# Fitting a minibinder to chorismate mutase/prephenate dehydratase

The starting design is a 64-residue minibinder that rests its second and third helices against bifunctional chorismate mutase/prephenate dehydratase, an enzyme of aromatic amino acid biosynthesis.

Target sequence: MTDPNNTIAFQGEPGAYSHLACKEAYPDMEPLPCSSFEEAFAVAENRQARLAMIPIENSLGGRVADIHHLLPRSRAYIVAEHFQAVKHCLLAPRGARLDQVKTISSHPQALAQCRNLIQELGVRAIARPDTAGAAREVAEAGDPTAAAIASSLAGETYGLDVLRERIEDRLGNTTRFVVMSATRVEPDPRDGPCMTAIFFQVRSVPAALYKALGGFATNGVNITKLESYLSDENFKVAQFYAEFEGHPAEKPVDHALEELQYFSTRLKVLGVFPASPVRARD

Starting design: SPEPTEEELEAMAEAAREAARKGEKVSWESVKEFSEAMAKVKDPRLMEKAYELFVELFLLALSS

Backbone model:
Amino acid sequence: MTDPNNTIAFQGEPGAYSHLACKEAYPDMEPLPCSSFEEAFAVAENRQARLAMIPIENSLGGRVADIHHLLPRSRAYIVAEHFQAVKHCLLAPRGARLDQVKTISSHPQALAQCRNLIQELGVRAIARPDTAGAAREVAEAGDPTAAAIASSLAGETYGLDVLRERIEDRLGNTTRFVVMSATRVEPDPRDGPCMTAIFFQVRSVPAALYKALGGFATNGVNITKLESYLSDENFKVAQFYAEFEGHPAEKPVDHALEELQYFSTRLKVLGVFPASPVRARD
Amino acid sequence: SPEPTEEELEAMAEAAREAARKGEKVSWESVKEFSEAMAKVKDPRLMEKAYELFVELFLLALSS
Repeated sequence: MTDPNNTIAFQGEPGAYSHLACKEAYPDMEPLPCSSFEEAFAVAENRQARLAMIPIENSLGGRVADIHHLLPRSRAYIVAEHFQAVKHCLLAPRGARLDQVKTISSHPQALAQCRNLIQELGVRAIARPDTAGAAREVAEAGDPTAAAIASSLAGETYGLDVLRERIEDRLGNTTRFVVMSATRVEPDPRDGPCMTAIFFQVRSVPAALYKALGGFATNGVNITKLESYLSDENFKVAQFYAEFEGHPAEKPVDHALEELQYFSTRLKVLGVFPASPVRARD
Repeated sequence: SPEPTEEELEAMAEAAREAARKGEKVSWESVKEFSEAMAKVKDPRLMEKAYELFVELFLLALSS
């Protein structure tokens, strides 16, 4: 039935924002819901799915999911990125009216992002494990006084009416995803701007980190993301995830990576992928 | 030399943030000075914080 070569895995229930990301970025592929990030990575690594859609950061809140221990250990590669607009909808059973609503349920983060509407309506907020599941529960109950905050896809998935669109307090809420594949696919640097993601590890010695990263400054390589991970119980090494503009085939990047490797106890290129057009909208 | 306090490390980072807010160049010398202060850190919780502050400082200097 489902062809693994036409399958993209995500963590979450049908109607989740990760599901929406799959449909928007890869409309011809079949989304595969996974119960955990570990499962989503595993199905891509084992080629039970061709791709996995993995959230990595949110424009309003930074790190989205605790996947930092999975990325460096994965046998899969980052082959693409996707910026997903998070546009919250107020969803209710068909025929429900806004003036009937007494409760609104969703994930705590979604509730916090829609505080103005909840205060305006004077309704009780109910925390649930996720947005899509809250929408599913509202649909199953059929109670016109209970609404959920979720994506428009959740509304379609569970047959709910959209009472309000774009109810988030701040505009521009986006979640950035990385797309994982067991097949390493690198863009041709001549086809457009590229991003590179790496994992590296340095000894905890004076100036080691400063020296390790110095090549990026001297070669003019722009680092767009740099995060430290404290995972070494011995406290003798520090681990980092970084993303930067460029392709390792370009001399400035090659030189920066050579310098980084010289001062690193471990360096792994996690992927090279096309830069999203969203990054260039200025 | 004594181990730096969290307040001392945070103050170094705040000085760089302030320079960046004013449109001033965040110097590579201040990043180097921070890394030297980090070398004195022994407490694992403080070291975790120090790496987070270093990352911020490095990015401010790189982008300025």

The binder's second helix lies along a target helix, with Trp28 against the target's Ala217, Val31 and Lys32 against Tyr210, and Ala39 against Pro206. From the binder's third helix, Tyr51, Phe54, Val55, Phe58, Leu59 and Leu62 cover a largely hydrophobic surface formed by that target helix and the neighboring strands and loops. Residues numbered above 200 always belong to the target.

All structures and binding outcomes here are inferred by computation, not observed in experiments. Each step modifies the best design so far, called the reference.

## Step 1: Y51F

Does Y51F make the binder less effective? Yes, it is predicted to bind less well. Tyr51, in the third helix, lies against the target's Leu209, Ala238 and Phe240. The replacement removes only a hydroxyl, but the variant cannot be placed reliably on the target, so its contacts offer no explanation. The starting design remains the reference.

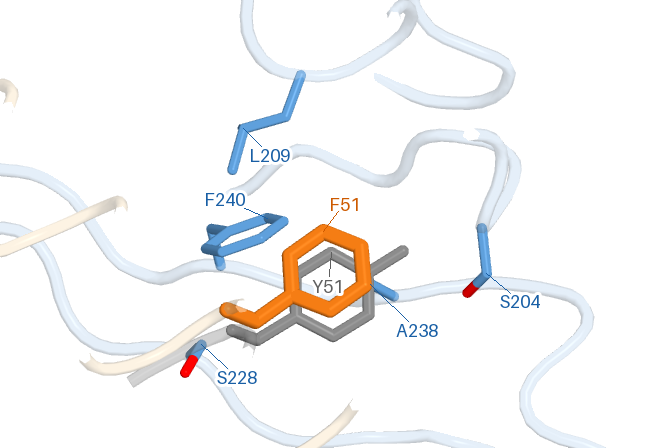
Y51F near the target's Leu209, Ala238 and Phe240, with the old side chain gray, the new one orange and target residues blue. Dashes in these pictures mark polar contacts in a single prediction; a bond that most other predictions lack is treated as absent in the text.

## Step 2: F54L

Gain, loss or no change from F54L? A predicted loss. Phe54, a turn further along, rests on the target's Leu209 and Tyr210. Leucine is hydrophobic but shorter, and may not reach as well, though the modelled complex is too uncertain to tell. Phe54 stays.

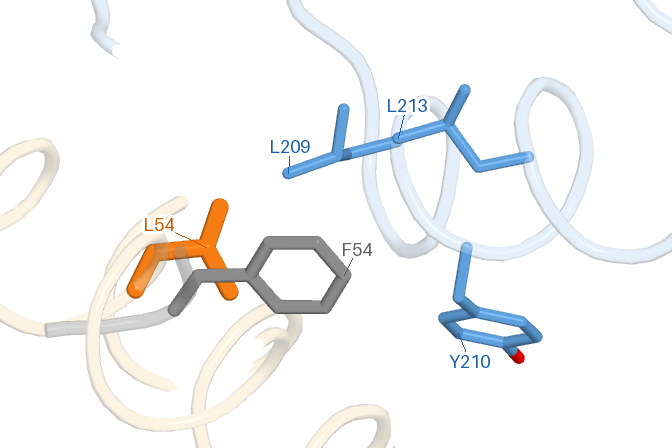
F54L beside the target's Leu209, Tyr210 and Leu213.

## Step 3: L59R

Is binding preserved, improved or reduced following L59R? Reduced, by prediction, and the replacement is dropped. Leu59 meets the target's Ile223 and Leu226. No dependable binding arrangement emerges for arginine, whose charge plausibly suits these nonpolar neighbors poorly.

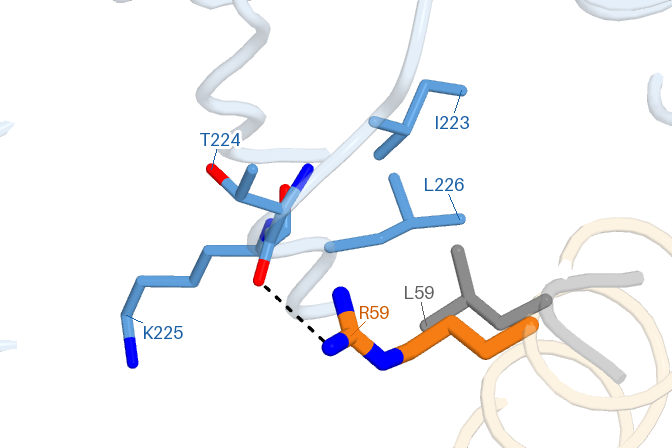
L59R alongside the target's Ile223, Lys225 and Leu226.

## Step 4: F54H

Would the F54H variant bind less well than the reference? Yes, far less well in the prediction, so it is discarded. Histidine offers the target's Leu209 and Tyr210 a smaller, polar ring. Its placement is uncertain, but its faring worse than leucine suggests that this position needs nonpolar character.

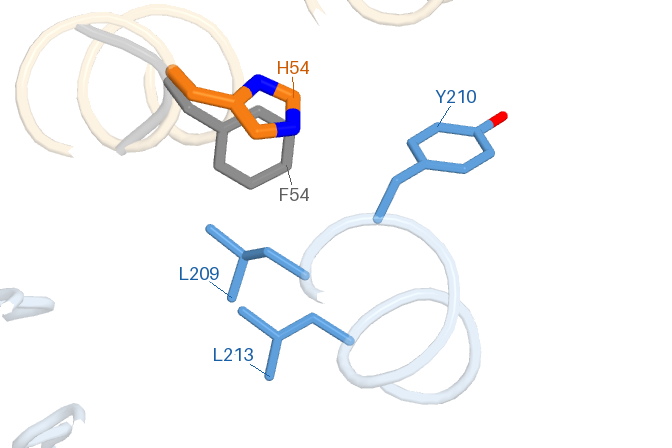
F54H near the target's Leu209, Tyr210 and Leu213.

## Step 5: F58L

Following F58L, how does the binder compare with the reference? It is predicted to bind better. Phe58, in the third helix, touches the target's Leu213, whereas leucine nestles among Leu209, Leu213 and Leu226. The binder's Trp28 also gains Tyr210, Leu213 and Gly214, although Tyr51 loses Leu209. The smaller side chain may let both helices settle more closely. This variant becomes the reference.

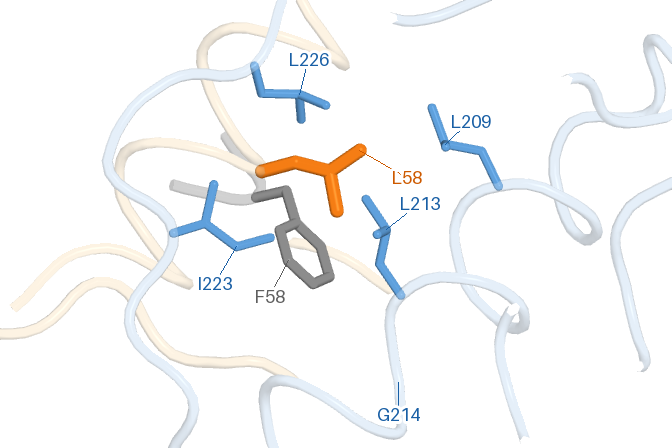
F58L among the target's Leu209, Leu213 and Leu226.

## Step 6: M38F/L46K/F54M

Does M38F/L46K/F54M make the binder less effective? No, more effective, as computed. In the second helix, Met38 touches the target's Pro206, and phenylalanine extends this to Val205. Position 46, in the third helix, has no consistent target contact as leucine or lysine. Met54 keeps Tyr210 but gives up Leu209. The added nonpolar coverage may help, but this step cannot separate the replacements' effects. All three are carried forward.

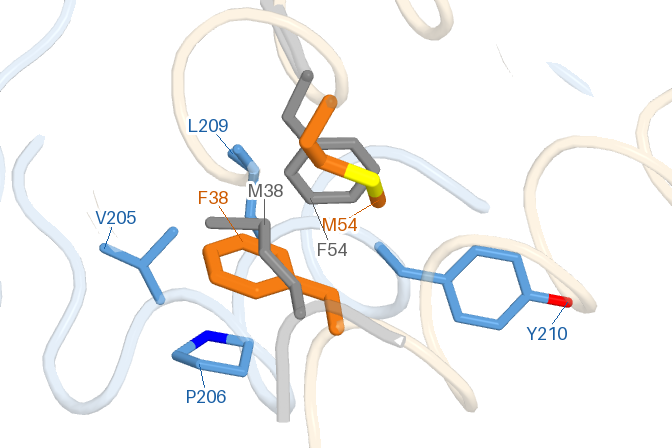
M38F and F54M with the target's Val205, Pro206, Leu209 and Tyr210.

## Step 7: W28R

Gain, loss or no change from W28R? A large predicted loss. Trp28 now hydrogen-bonds to the target's Tyr210 and spreads over Tyr210, Leu213, Gly214 and Ala217. Arginine only grazes Tyr210. The binder's Lys32, Ser35 and Met54 lose that tyrosine, while Leu58 gains it, and Pro44 and Glu48 pick up Phe235 and Leu230. The broad indole ring seems to hold the binder in position, and it stays.

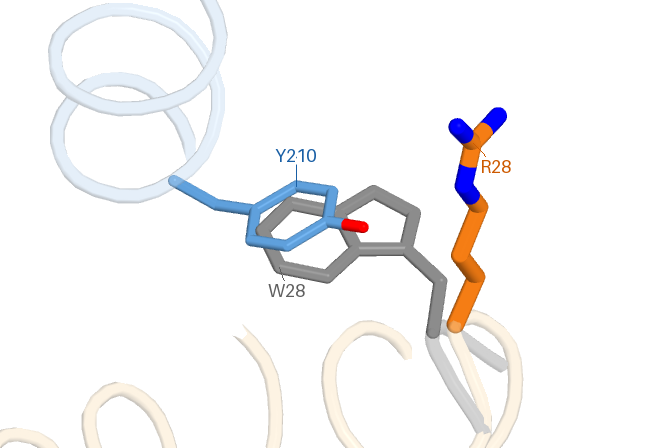
W28R near the target's Tyr210, with the old binder superimposed on the new pose.

## Step 8: F38L

Is binding preserved, improved or reduced following F38L? The prediction is reduced binding. Phe38 covers the target's Val205 and Pro206, while leucine just brushes Pro206. This patch apparently rewards the ring's longer reach, and the reference keeps it.

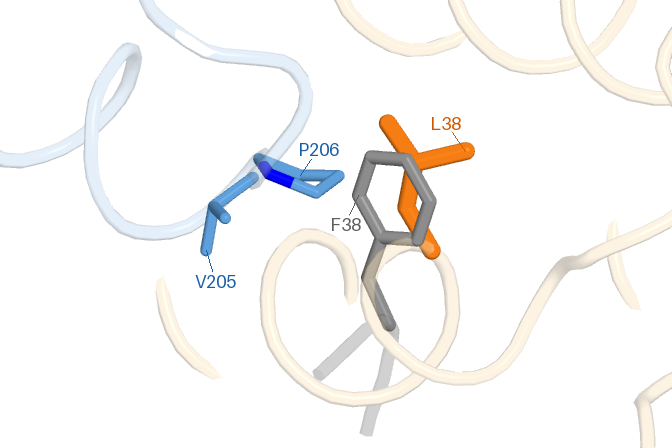
F38L opposite the target's Val205 and Pro206.

## Step 9: Y51F

Would Y51F, made in the present reference, bind less well? No, it is expected to bind better. Tyr51 now contacts the target's Val205, Ser228, Leu230, Phe235, Ala238 and Phe240, with a hydrogen bond to Ser228. Phenylalanine gives up that bond and Leu230 but keeps the rest.

The contacts alone do not explain the gain. Since the same replacement fared worse in step 1, its effect evidently depends on the rest of the binder, perhaps on how the ring is seated. Phe51 joins the reference.

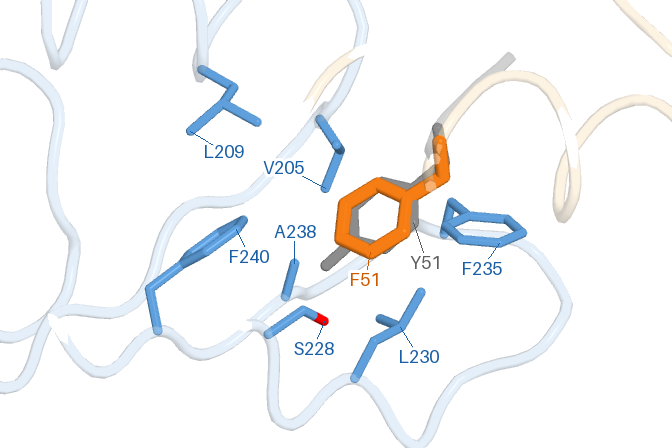
Y51F amid the target's Val205, Ser228, Phe235, Ala238 and Phe240.

## Step 10: F51M

Following F51M, how does the binder compare with the reference? Its predicted binding is worse. Methionine retains the target's Val205 and Phe240 but loses Ser228, Phe235 and Ala238. A slender chain probably fills this pocket less fully than a ring, and Phe51 remains.

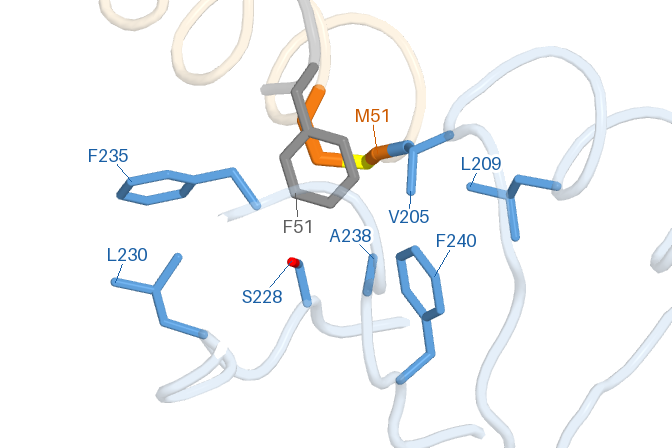
F51M by the target's Val205, Phe235, Ala238 and Phe240.

## Step 11: S63Y

Does S63Y make the binder less effective? Yes, much less effective in the model. Ser63, in the binder's tail, skims the target's Asn222 and Ile223. Tyrosine lies against Ile223 and Thr224, so lost packing does not account for the result. Its bulk may be awkward here, and serine is kept.

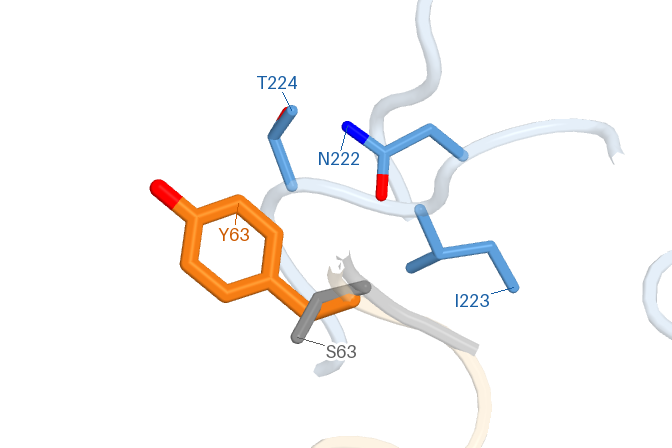
S63Y next to the target's Asn222, Ile223 and Thr224.

## Step 12: W28V

Gain, loss or no change from W28V? A large loss is predicted. Valine forfeits tryptophan's hydrogen bond and broad coverage, leaving a faint contact with the target's Ala217. The binder's Leu58 trades Leu213 and Leu226 for Tyr210, and Leu62 loses Phe216. Together with arginine, this suggests that neither length nor hydrophobicity alone can replace the indole. The reference stands.

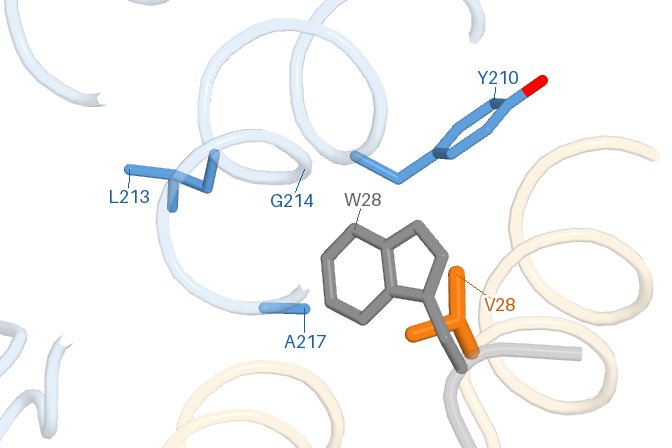
W28V facing the target's Tyr210, Leu213, Gly214 and Ala217.

## Step 13: F38L

Is binding preserved, improved or reduced following F38L, now with Phe51 present? Greatly reduced, as computed. Leucine rests on the target's Pro206 but again misses Val205. That supports the case for reach, although the contacts do not show why the penalty is larger this time. Phe38 is retained.

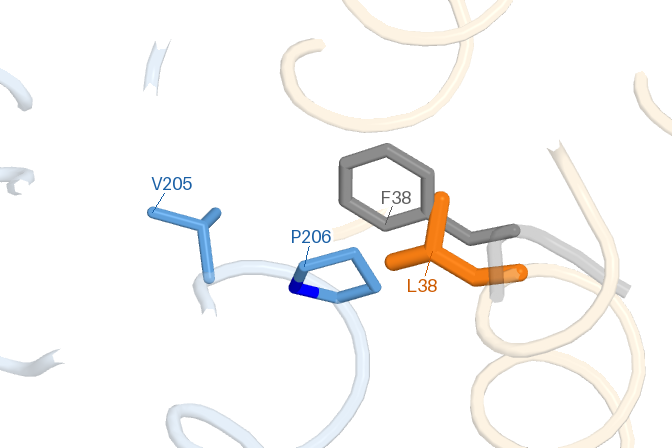
F38L with the target's Val205 and Pro206.

## Step 14: L58P

Would the L58P variant bind less well than the reference? Yes, by prediction, so Leu58 stays. Proline keeps the target's Leu213 but loses Leu209 and Leu226. The binder's Trp28 also loses its hydrogen bond to Tyr210, and Leu62 loses Leu213. Proline is short and lacks the backbone NH that a helix uses, so it may both underfill the site and distort the helix.

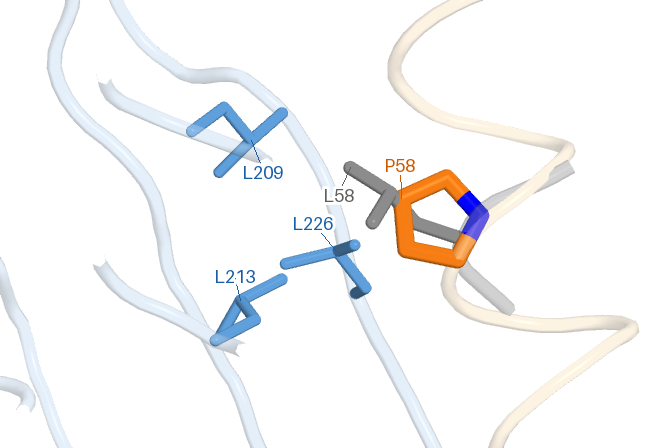
L58P near the target's Leu209, Leu213 and Leu226.

## Step 15: V31I/L62F/S63P

Following V31I/L62F/S63P, how does the binder compare with the reference? It is predicted to bind far worse. Ile31, like valine, touches the target's Tyr210. Phe62 keeps leucine's contacts with Phe216, Ala217 and Ile223, but loses Leu213 and the hydrogen bond between its backbone and that of Ile223. Pro63 meets Asn222 and forms a backbone hydrogen bond to it, while the binder's Ser64 loses its own. Leu59 shifts from Ile223 to Leu226.

The binder's end may be seated less well, but no single replacement can be blamed, and none is kept.

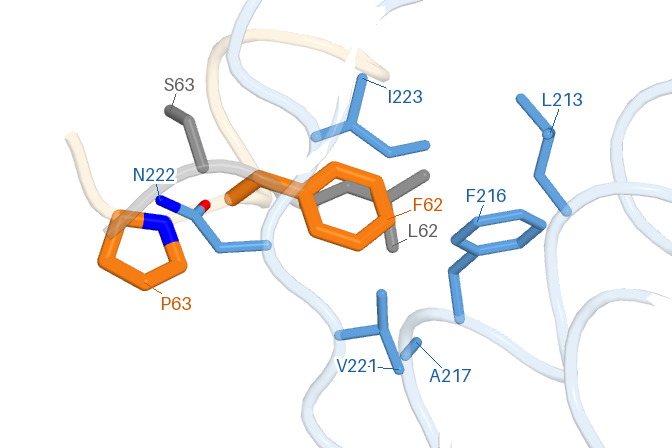
L62F and S63P by the target's Leu213, Phe216, Ala217, Asn222 and Ile223.

## What the target wants

The best design is the reference from step 9, carrying M38F/L46K/Y51F/F54M/F58L. It is predicted to bind far better than the start, with a confidently modelled interface.

Final design: SPEPTEEELEAMAEAAREAARKGEKVSWESVKEFSEAFAKVKDPRKMEKAFELMVELLLLALSS

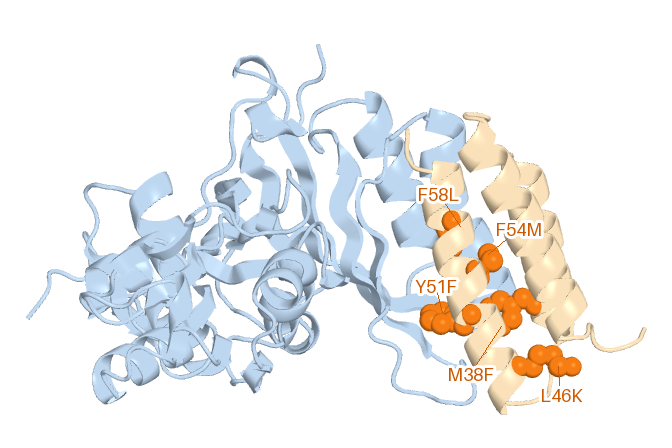
The final complex, with the target pale blue, the binder pale orange and side chains that differ from the start as orange spheres.

The predictions favor nonpolar side chains matched to the space available. On the binder's second helix, they favor tryptophan at 28, covering the target from Tyr210 to Ala217, and phenylalanine at 38, reaching both Val205 and Pro206.

On the third helix, they favor an aromatic ring at 51 against the target's Phe235 and Phe240, with phenylalanine preferred only once the other replacements are present. Position 54 suits phenylalanine or, in the combination tried, methionine against Tyr210. Leucine at 58 fits among the target's leucines, while Leu59 and Leu62 cover the region around Ile223.

The predictions disfavor smaller side chains at 28 and 38, methionine at 51, leucine or histidine at 54, arginine at 28 or 59, proline at 58 and tyrosine at 63.